The binder covered a stretch of β-sheet on the S-protein homolog from Cannabis sativa, a surface where hydrophobic side chains lay among polar ones and exposed backbone offered hydrogen bonds. It was an 87-residue minibinder that met this surface mainly with two helices and the long loop between them. All structures here were modeled rather than measured, so every effect on binding should be read as a prediction.

The target sequence was: MMIPLFLLLIFISSSSFSECSQQGDVPVPVPGIHEDDVVIINNGILDTVLTVHCKSKDDDLGVRTLKYNESFQFSFQPNIWDTTLFFCGFSWDKEFHWFDIYKTKHRFVFHINSWIIHPSGPCLFNTNHQAYDYCYPWNADNKQGLQFFPALNPNH

The starting binder, which served as the first lead, was: QQFYIYLTAKELKALRIFLANYYRNYYKSNYGDDDDDDDDKKKGKRKARILNDDGESMSLEQQQLLMSVVYKYEQALKKMKKAKKKQ

Modelled complex:
């Protein structure tokens, strides 16, 4: 049985947590290598139910709905030889949009890509600023988007 | 050489919730009940995995605490790369 190194290091730090004092910060060992990346998508559109459908060439994550402030989270192992691409369709009210939520080569470290969805487009969390301040427009070609995500067509 | 990050109790709780969800789904994929998904083992790729279908929900505050942990981790990695370069 293989237990990922990151989990093991966290459990080791957790057993020493009660000894480090409740008044200070807890030291947690930094793992050297982690192969997976994570995407988090939060519905930031007030008073909506956001329908999300994410795919890659290898995976179809299915359709789901998110109330305001709910999130959808998934992990994957990026391809170290090719760009890994996840793209998602987004629908609320009579709107349909789509966006390439993840497009990069894998690094050998743990990484979380946290997005909040606004009507004007998705915003990516900037860890240096601790804010969702990398904002992007939606993909422009909705005909192509609806070919990938026909279940999100508002004219159903 | 072992590097450390220093987490508040709230940050540690957010990290533990995330990791519990992550590894629950990791074990379901790799050591699951049947082998219906054994046909794509070539090239060593695992399928993408939904983390919060059956796990503990994280509030927006907890997600932001998790991203604070990510920041600390990224800073520690920069220090590790710098130390490795000096060797």
């Amino acid at each position: 049985m293989m237990i990922p190194l990151f989990l093991l290091l966290i459990f080791i730090s957790s057993s020493s947590f009660s000894e480090c004092s409740q008044q200070g910060d807890v030291p947690v060992p930094v793992p050297g290598i982690h192969e997976d990346d994570v995407v988090i998508i939060n519905n930031g559109i007030l008073d909506t139910v956001l329908t999300v459908h994410c795919k890659s060439k290898d995976d179809d994550l299915g359709v789901r709905t998110l109330k305001y402030n709910e999130s959808f989270q998934f992990s994957f192992q990026p391809n170290i030889w090719d760009t890994t691409l996840f793209f998602c369709g987004f629908s609320w009210d009579k709107e349909f949009h789509w966006f390439d939520i993840y497009k990069t080569k894998h690094r050998f470290v743990f990484h979380i890509n946290s997005w909040i969805i606004h009507p004007s487009g998705p915003c990516l969390f900037n860890t240096n600023h601790q804010a969702y301040d990398y904002c992007y427009p939606w993909n422009a070609d909705n005909k192509q988007g609806l070919q990938f995500f026909p279940a999100l067509n508002p004219n159903h | 050489q072992q590097f450390y990050i220093y987490l508040t109790a709230k940050e540690l709780k957010a990290l533990r919730i995330f990791l519990a969800n992550y590894y629950r789904n990791y074990y379901k994929s790799n050591y699951g009940d049947d082998d219906d998904d054994d046909d794509d083992k070539k090239k060593g790729k695992r399928k993408a995995r939904i983390l919060n279908d059956d796990g503990e929900s994280m509030s927006l505050e907890q997600q932001q605490l998790l991203m604070s942990v990510v920041y600390k981790y990224e800073q520690a990695l920069k220090k590790m790369k710098k130390a490795k370069k000096k060797q």

The first mutant carried Asn52Thr in the binder's long loop, and predicted affinity rose sharply. Asn52 had rested against target Gln73 and hydrogen-bonded to the backbone of target Ser71 and Gln73. Threonine kept the Gln73 interactions, gave up the Ser71 bond and also touched target Phe72. Meanwhile, binder Gln63 moved its hydrogen bond from target Ser71 to target Asn42. A small, branched side chain with a hydroxyl may have steadied the loop while still bonding to the target strand. This mutant became the current lead.

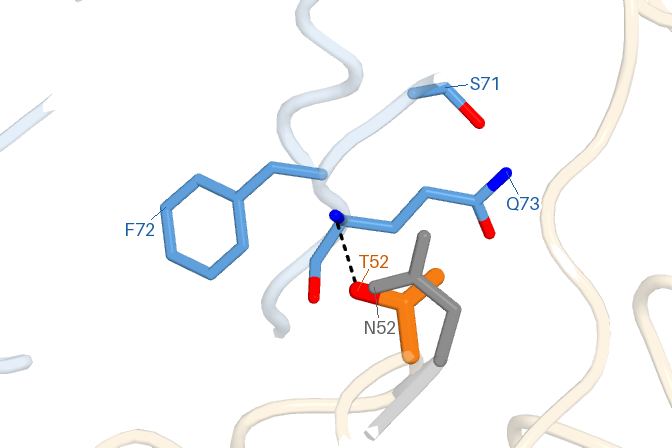
Asn52Thr is shown with target Ser71, Phe72 and Gln73, with the old side chain in gray, the new one in orange and target residues in blue. The close-ups each come from a single predicted structure, whose polar contacts are dashed; a bond that most other predictions lack is treated as absent in the text.

Next door in the loop, Leu51Tyr was predicted to bind more weakly than the current lead. Leu51 had lain along target Gln73, Phe74 and Ser75, with a main-chain hydrogen bond to Gln73. Tyrosine touched target Phe72 and Gln73 but lost that bond, and binder Ala48 lost its bond to target Asp59. The larger ring probably kept the loop from seating closely, and the change was dropped.

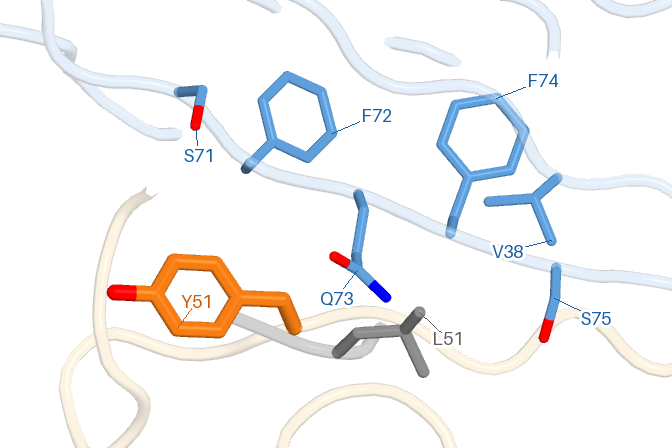
Leu51Tyr is shown with target Val38 and the stretch from Ser71 to Ser75.

A double mutant, with Tyr6Trp in the binder's N-terminal strand and Tyr73Leu in its second helix, outperformed the current lead in silico. Tyr6 had touched target Pro27, while Tyr73 had contacted target Leu5, Val30 and Pro31. In a shifted pose, Trp6 lay against target Met1 and Met2, and Leu73 against target Leu8 and Phe110, all suitably nonpolar partners. Binder Phe3 also traded a main-chain bond with target Val30 for one with target Leu5. Pairing with the target's hydrophobic N-terminus plausibly explained the gain, although neither change was tested alone. Both were carried forward in the new lead.

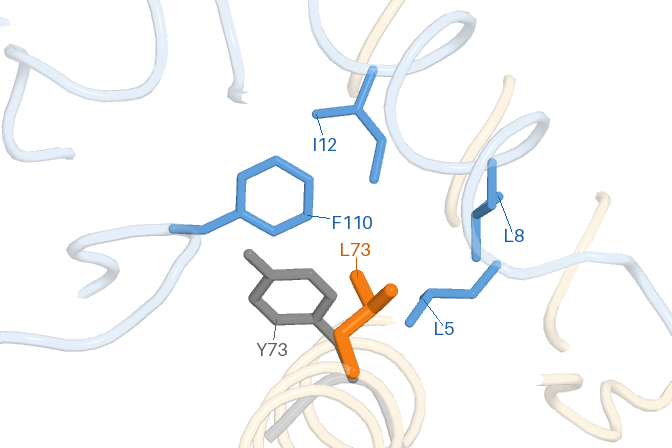
Tyr73Leu is shown with target Leu5, Leu8, Ile12 and Phe110, with the old binder laid onto the new pose.

With Arg49Pro in the long loop, predicted affinity fell. Arg49 had made a main-chain hydrogen bond with target Ser75, whereas proline leaned on target Asp59 and Leu61. Binder Ile50 took over the Ser75 bond, but binder Ala48 left target Asp59 and binder Arg46 lost its salt bridge to target Asp36. Proline lacks an amide hydrogen and restricts the backbone, which likely forced the loop into a poorer arrangement. Arginine stayed.

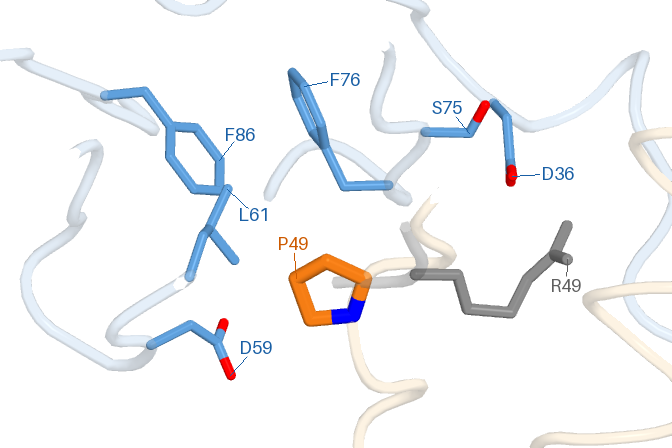
Arg49Pro is shown among target residues including Asp36, Asp59, Leu61 and Ser75.

Combining Asn25Ala in the first helix with Ser68Ala in the second left predicted affinity about the same. Position 25 had no stable contact with the target before or after, and position 68 only grazed target Gln130 in either form. New interactions elsewhere, including a salt bridge from binder Arg49 to target Asp36, brought no net benefit, and the current lead was kept.

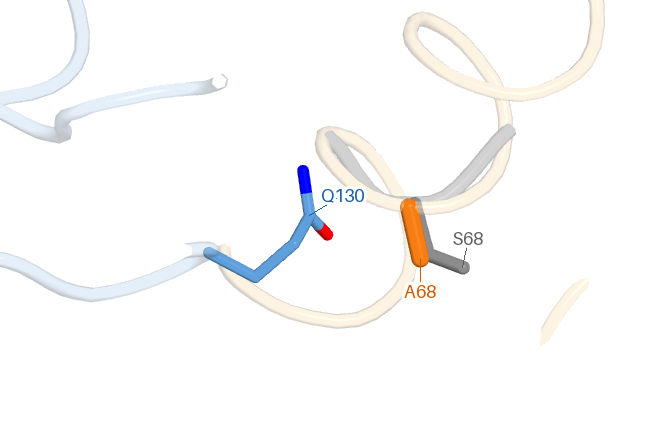
Ser68Ala, one change of the pair, is shown with target Gln130.

The loop mutant Arg46Lys was predicted to bind about as tightly as the current lead. Arginine's salt bridge with target Asp36 disappeared, and lysine merely brushed target Pro31 and Gln77. That bridge therefore seemed to add little, as is common when charged groups can interact with water instead. The change was not adopted.

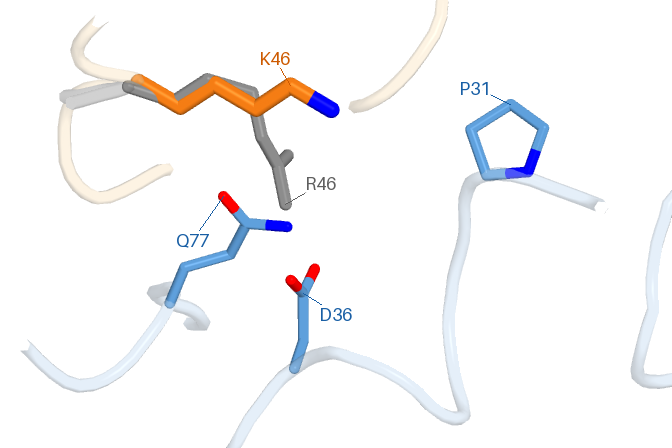
Arg46Lys is shown with target Pro31, Asp36 and Gln77.

Tried by itself, Ser68Ala underperformed in silico. Both serine and alanine hardly reached target Gln130, so the local contacts did not explain the result. The losses lay farther away: binder Thr52 no longer bonded to target Gln73, binder Asp53 parted from target Arg64, and binder Leu19 left target Ile12. Because the same change had been neutral alongside Asn25Ala, no firm role could be assigned to this serine, which was retained.

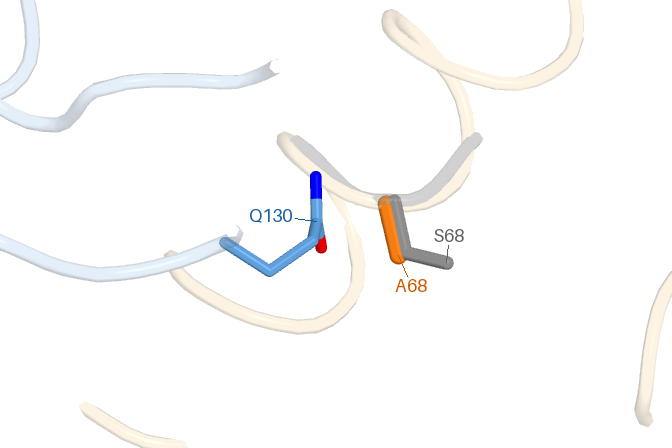
Ser68Ala alone is shown beside target Gln130.

Predicted affinity fell steeply with Gln63Lys in the second helix. Glutamine had nestled against target Ile40 and Asn42. The mutant could not be placed reliably on the target, leaving no new contacts to interpret. One possibility was that a longer, positively charged side chain fitted badly against this uncharged patch. The current lead stood.

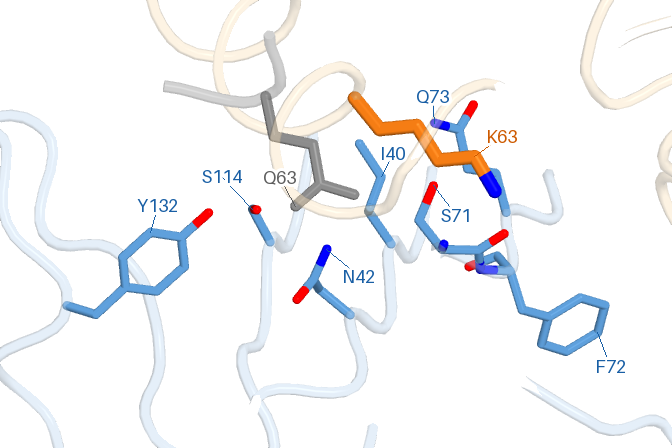
Gln63Lys is shown near target Ile40, Asn42 and their neighbors, with the mutant laid onto the earlier design's pose.

Back in the loop, Thr52Ile was predicted to bind far more weakly. Threonine had touched target Gln73 and hydrogen-bonded to its backbone, while isoleucine contacted target Leu61 instead. Binder Ala48 also lost its hold on target Asp59, and binder Arg46 its bridge to target Asp36. Both side chains are β-branched, so branching alone was evidently not enough. Threonine's hydroxyl, its smaller size or both probably mattered, and it stayed in place.

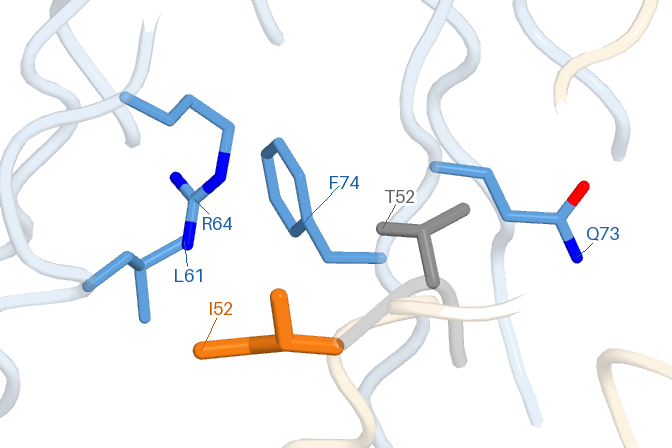
Thr52Ile is shown with target Leu61, Arg64, Gln73 and Phe74, with the old binder superimposed on the new pose.

Ser59Thr, just before the second helix, performed on a par with the current lead in silico. Serine had skimmed target Asn42 and Asn69, and threonine, with its extra methyl group, made firmer contact with Asn69. This added packing apparently counted for little, and the change was not carried forward.

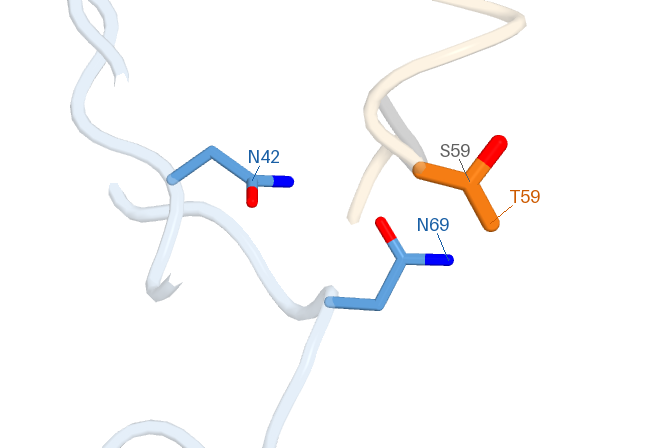
Ser59Thr is shown with target Asn42 and Asn69.

Farther along the second helix, Leu77Trp lowered predicted affinity. Leucine had rested on target Val109, but tryptophan found no lasting partner, and the binder adopted a different pose. The bulky indole may not have fitted where leucine had sat, a reminder that more hydrophobic surface helps only when it can be buried. Leucine was kept.

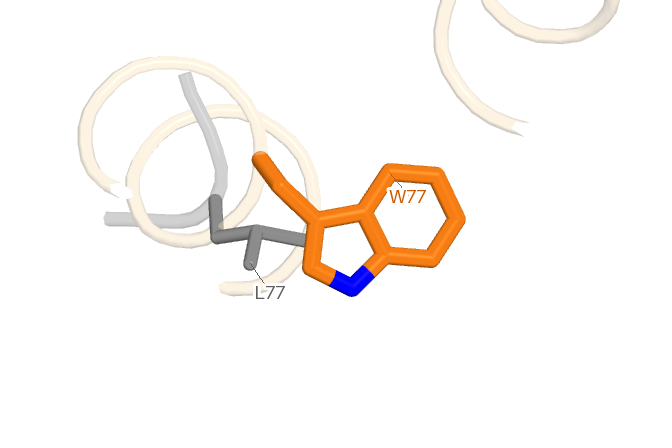
Leu77Trp is shown with the old binder laid onto the new pose and no target residue near enough to draw.

The Gln63Thr mutant underperformed the current lead by a wide margin in silico. Threonine still touched target Ile40 but no longer reached target Asn42, and the pose shifted. The effects spread to the first helix, where binder Phe18 left target Val38 and Ile112 for Phe110, and binder Tyr22 lost its hydrogen bond to target Asp36. Polarity without glutamine's reach seemed insufficient, and threonine's poorer fit to helices may have added to the cost. The change was discarded.

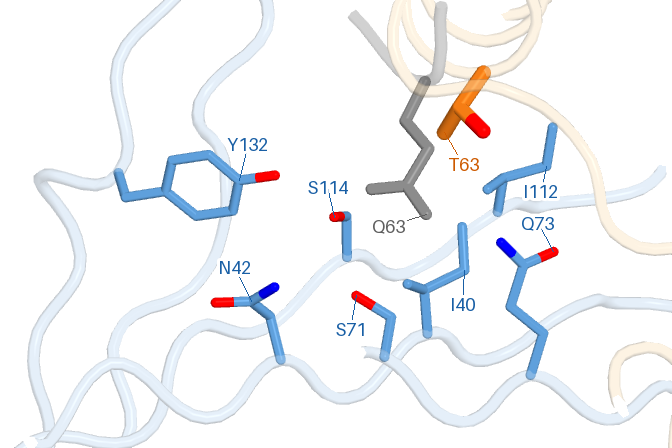
Gln63Thr is shown among target residues including Ile40, Asn42 and Ile112.

When Ala9Lys in the first helix was paired with Leu65Ala in the second, predicted affinity held roughly steady. Neither position engaged the target consistently in either form, which probably explained why an added charge and a trimmed side chain were tolerated. Binder Lys45 picked up a contact with target Asp58, but the current lead remained.

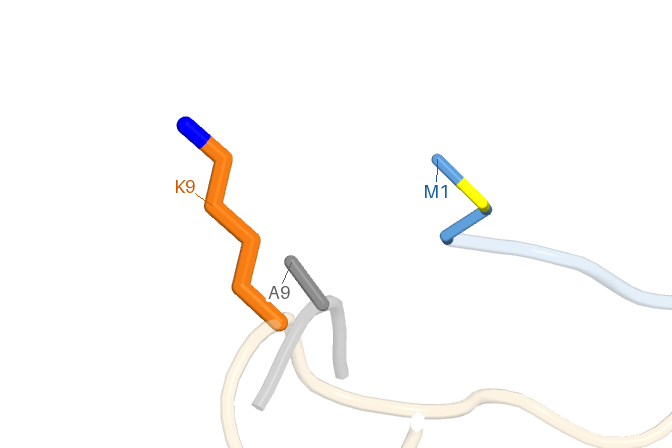
Ala9Lys is shown with target Met1.

Leu73Lys, in the second helix, was predicted to bind much more weakly. Leucine had sat against target Leu8 and Phe110, whereas lysine made only glancing contact with target Val30 and His34. The pose shifted, binder Phe3 lost its packing and main-chain bond with target Leu5, and binder Tyr4 left target Met2. Burying a charge among hydrophobic groups is costly, which suggested that nonpolar packing here helped hold the two N-terminal segments together. The lead kept its leucine.

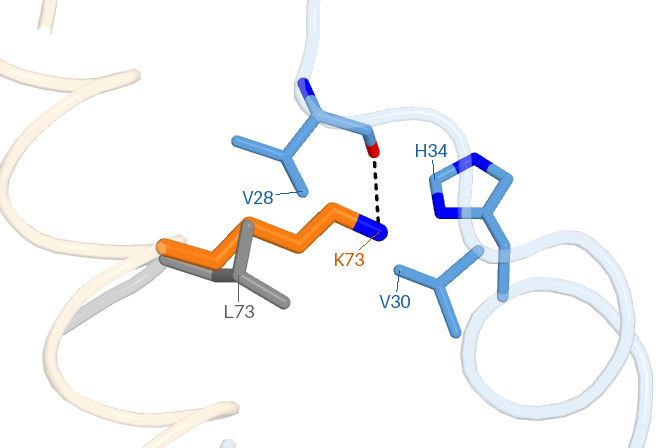
Leu73Lys is shown with target Val28, Val30 and His34, with the old binder overlaid on the new pose.

For the mutant combining Asp53Glu in the loop with Gln64His in the second helix, predicted affinity fell sharply. Asp53 had formed a salt bridge with target Arg64, but the longer glutamate held no stable contact despite its identical charge. Gln64 had touched target Tyr132. Histidine kept that contact, reached target Phe125 and hydrogen-bonded to target Ser114 and Tyr132. Yet the pose shifted, and binder Phe18 came away from target Val38 and Ile112. The new bonds apparently did not offset the losses, though neither change could be blamed individually. Both were dropped.

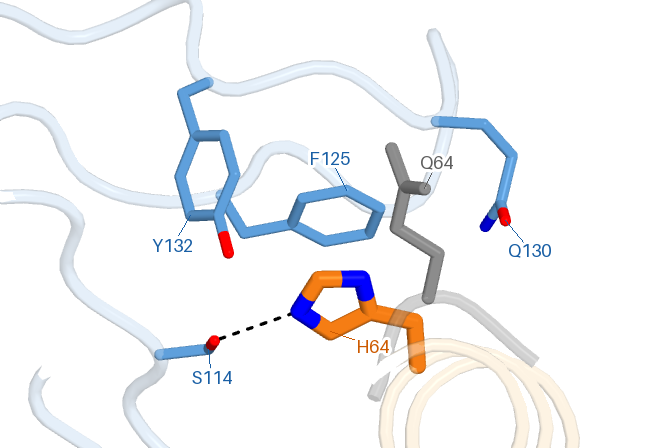
Gln64His is shown with target Ser114, Phe125, Gln130 and Tyr132.

With Gln63Ser, the binder heavily underperformed the current lead in silico. Where glutamine had fitted against target Ile40 and Asn42, serine scarcely reached target Ile40 and Ile112. The pose shifted, and binder Phe3 and Tyr4 lost their respective contacts with target Leu5 and Met2. As with threonine, the side chain was probably too short, and since serine is unbranched, branching could not account for both results. Glutamine stayed.

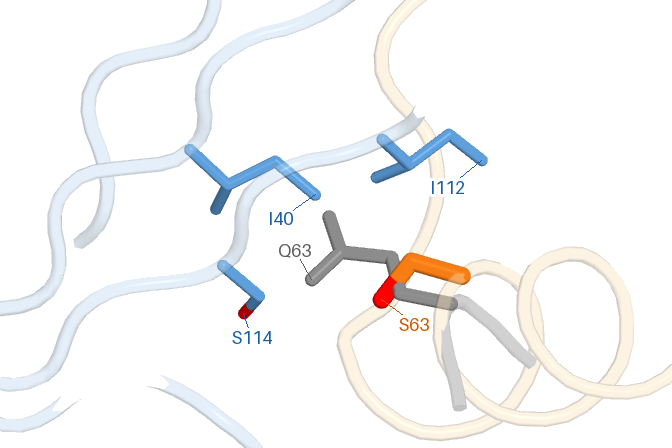
Gln63Ser is shown with target Ile40, Ile112 and Ser114, with the old binder laid onto the new pose.

The best design overall carried Tyr6Trp, Asn52Thr and Tyr73Leu. It was predicted to bind far more tightly than the starting binder, and its interface was modeled with confidence.

Its sequence was: QQFYIWLTAKELKALRIFLANYYRNYYKSNYGDDDDDDDDKKKGKRKARILTDDGESMSLEQQQLLMSVVYKLEQALKKMKKAKKKQ

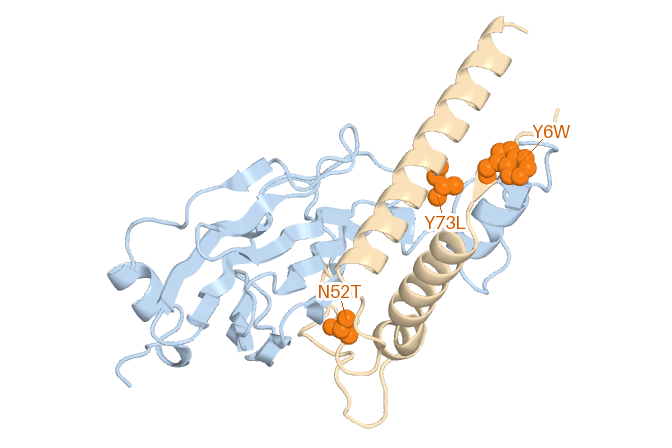
The whole final complex is shown with the target in pale blue, the binder in pale orange and the side chains that differ from the start as orange spheres.

Taken together, the predictions favored a binder whose loop lay closely along the target strand from Ser71 to Ser75. That meant a backbone free to hydrogen-bond at binder position 49, leucine rather than tyrosine at 51, and the small, hydroxyl-bearing threonine at 52. Binder Asp53 supplied a salt bridge to target Arg64, though its value was never isolated. At binder position 63, the long, neutral glutamine against target Ile40 and Asn42 was strongly preferred to lysine, threonine or serine.

The models also favored well-fitted hydrophobic side chains: binder Leu73 against target Leu8 and Phe110, binder Leu77 against target Val109 and, as part of a paired change, binder Trp6 on a strand running beside the target's N-terminus. Binder Phe18, Leu66 and Met67 covered the area around target Ile112 but were never varied. Changes at binder positions 9, 46, 59 and 65 made little predicted difference. The things to avoid were proline at 49, larger aromatic rings at 51 or 77, isoleucine at 52, a shortened side chain at 63, and lysine at either 63 or 73.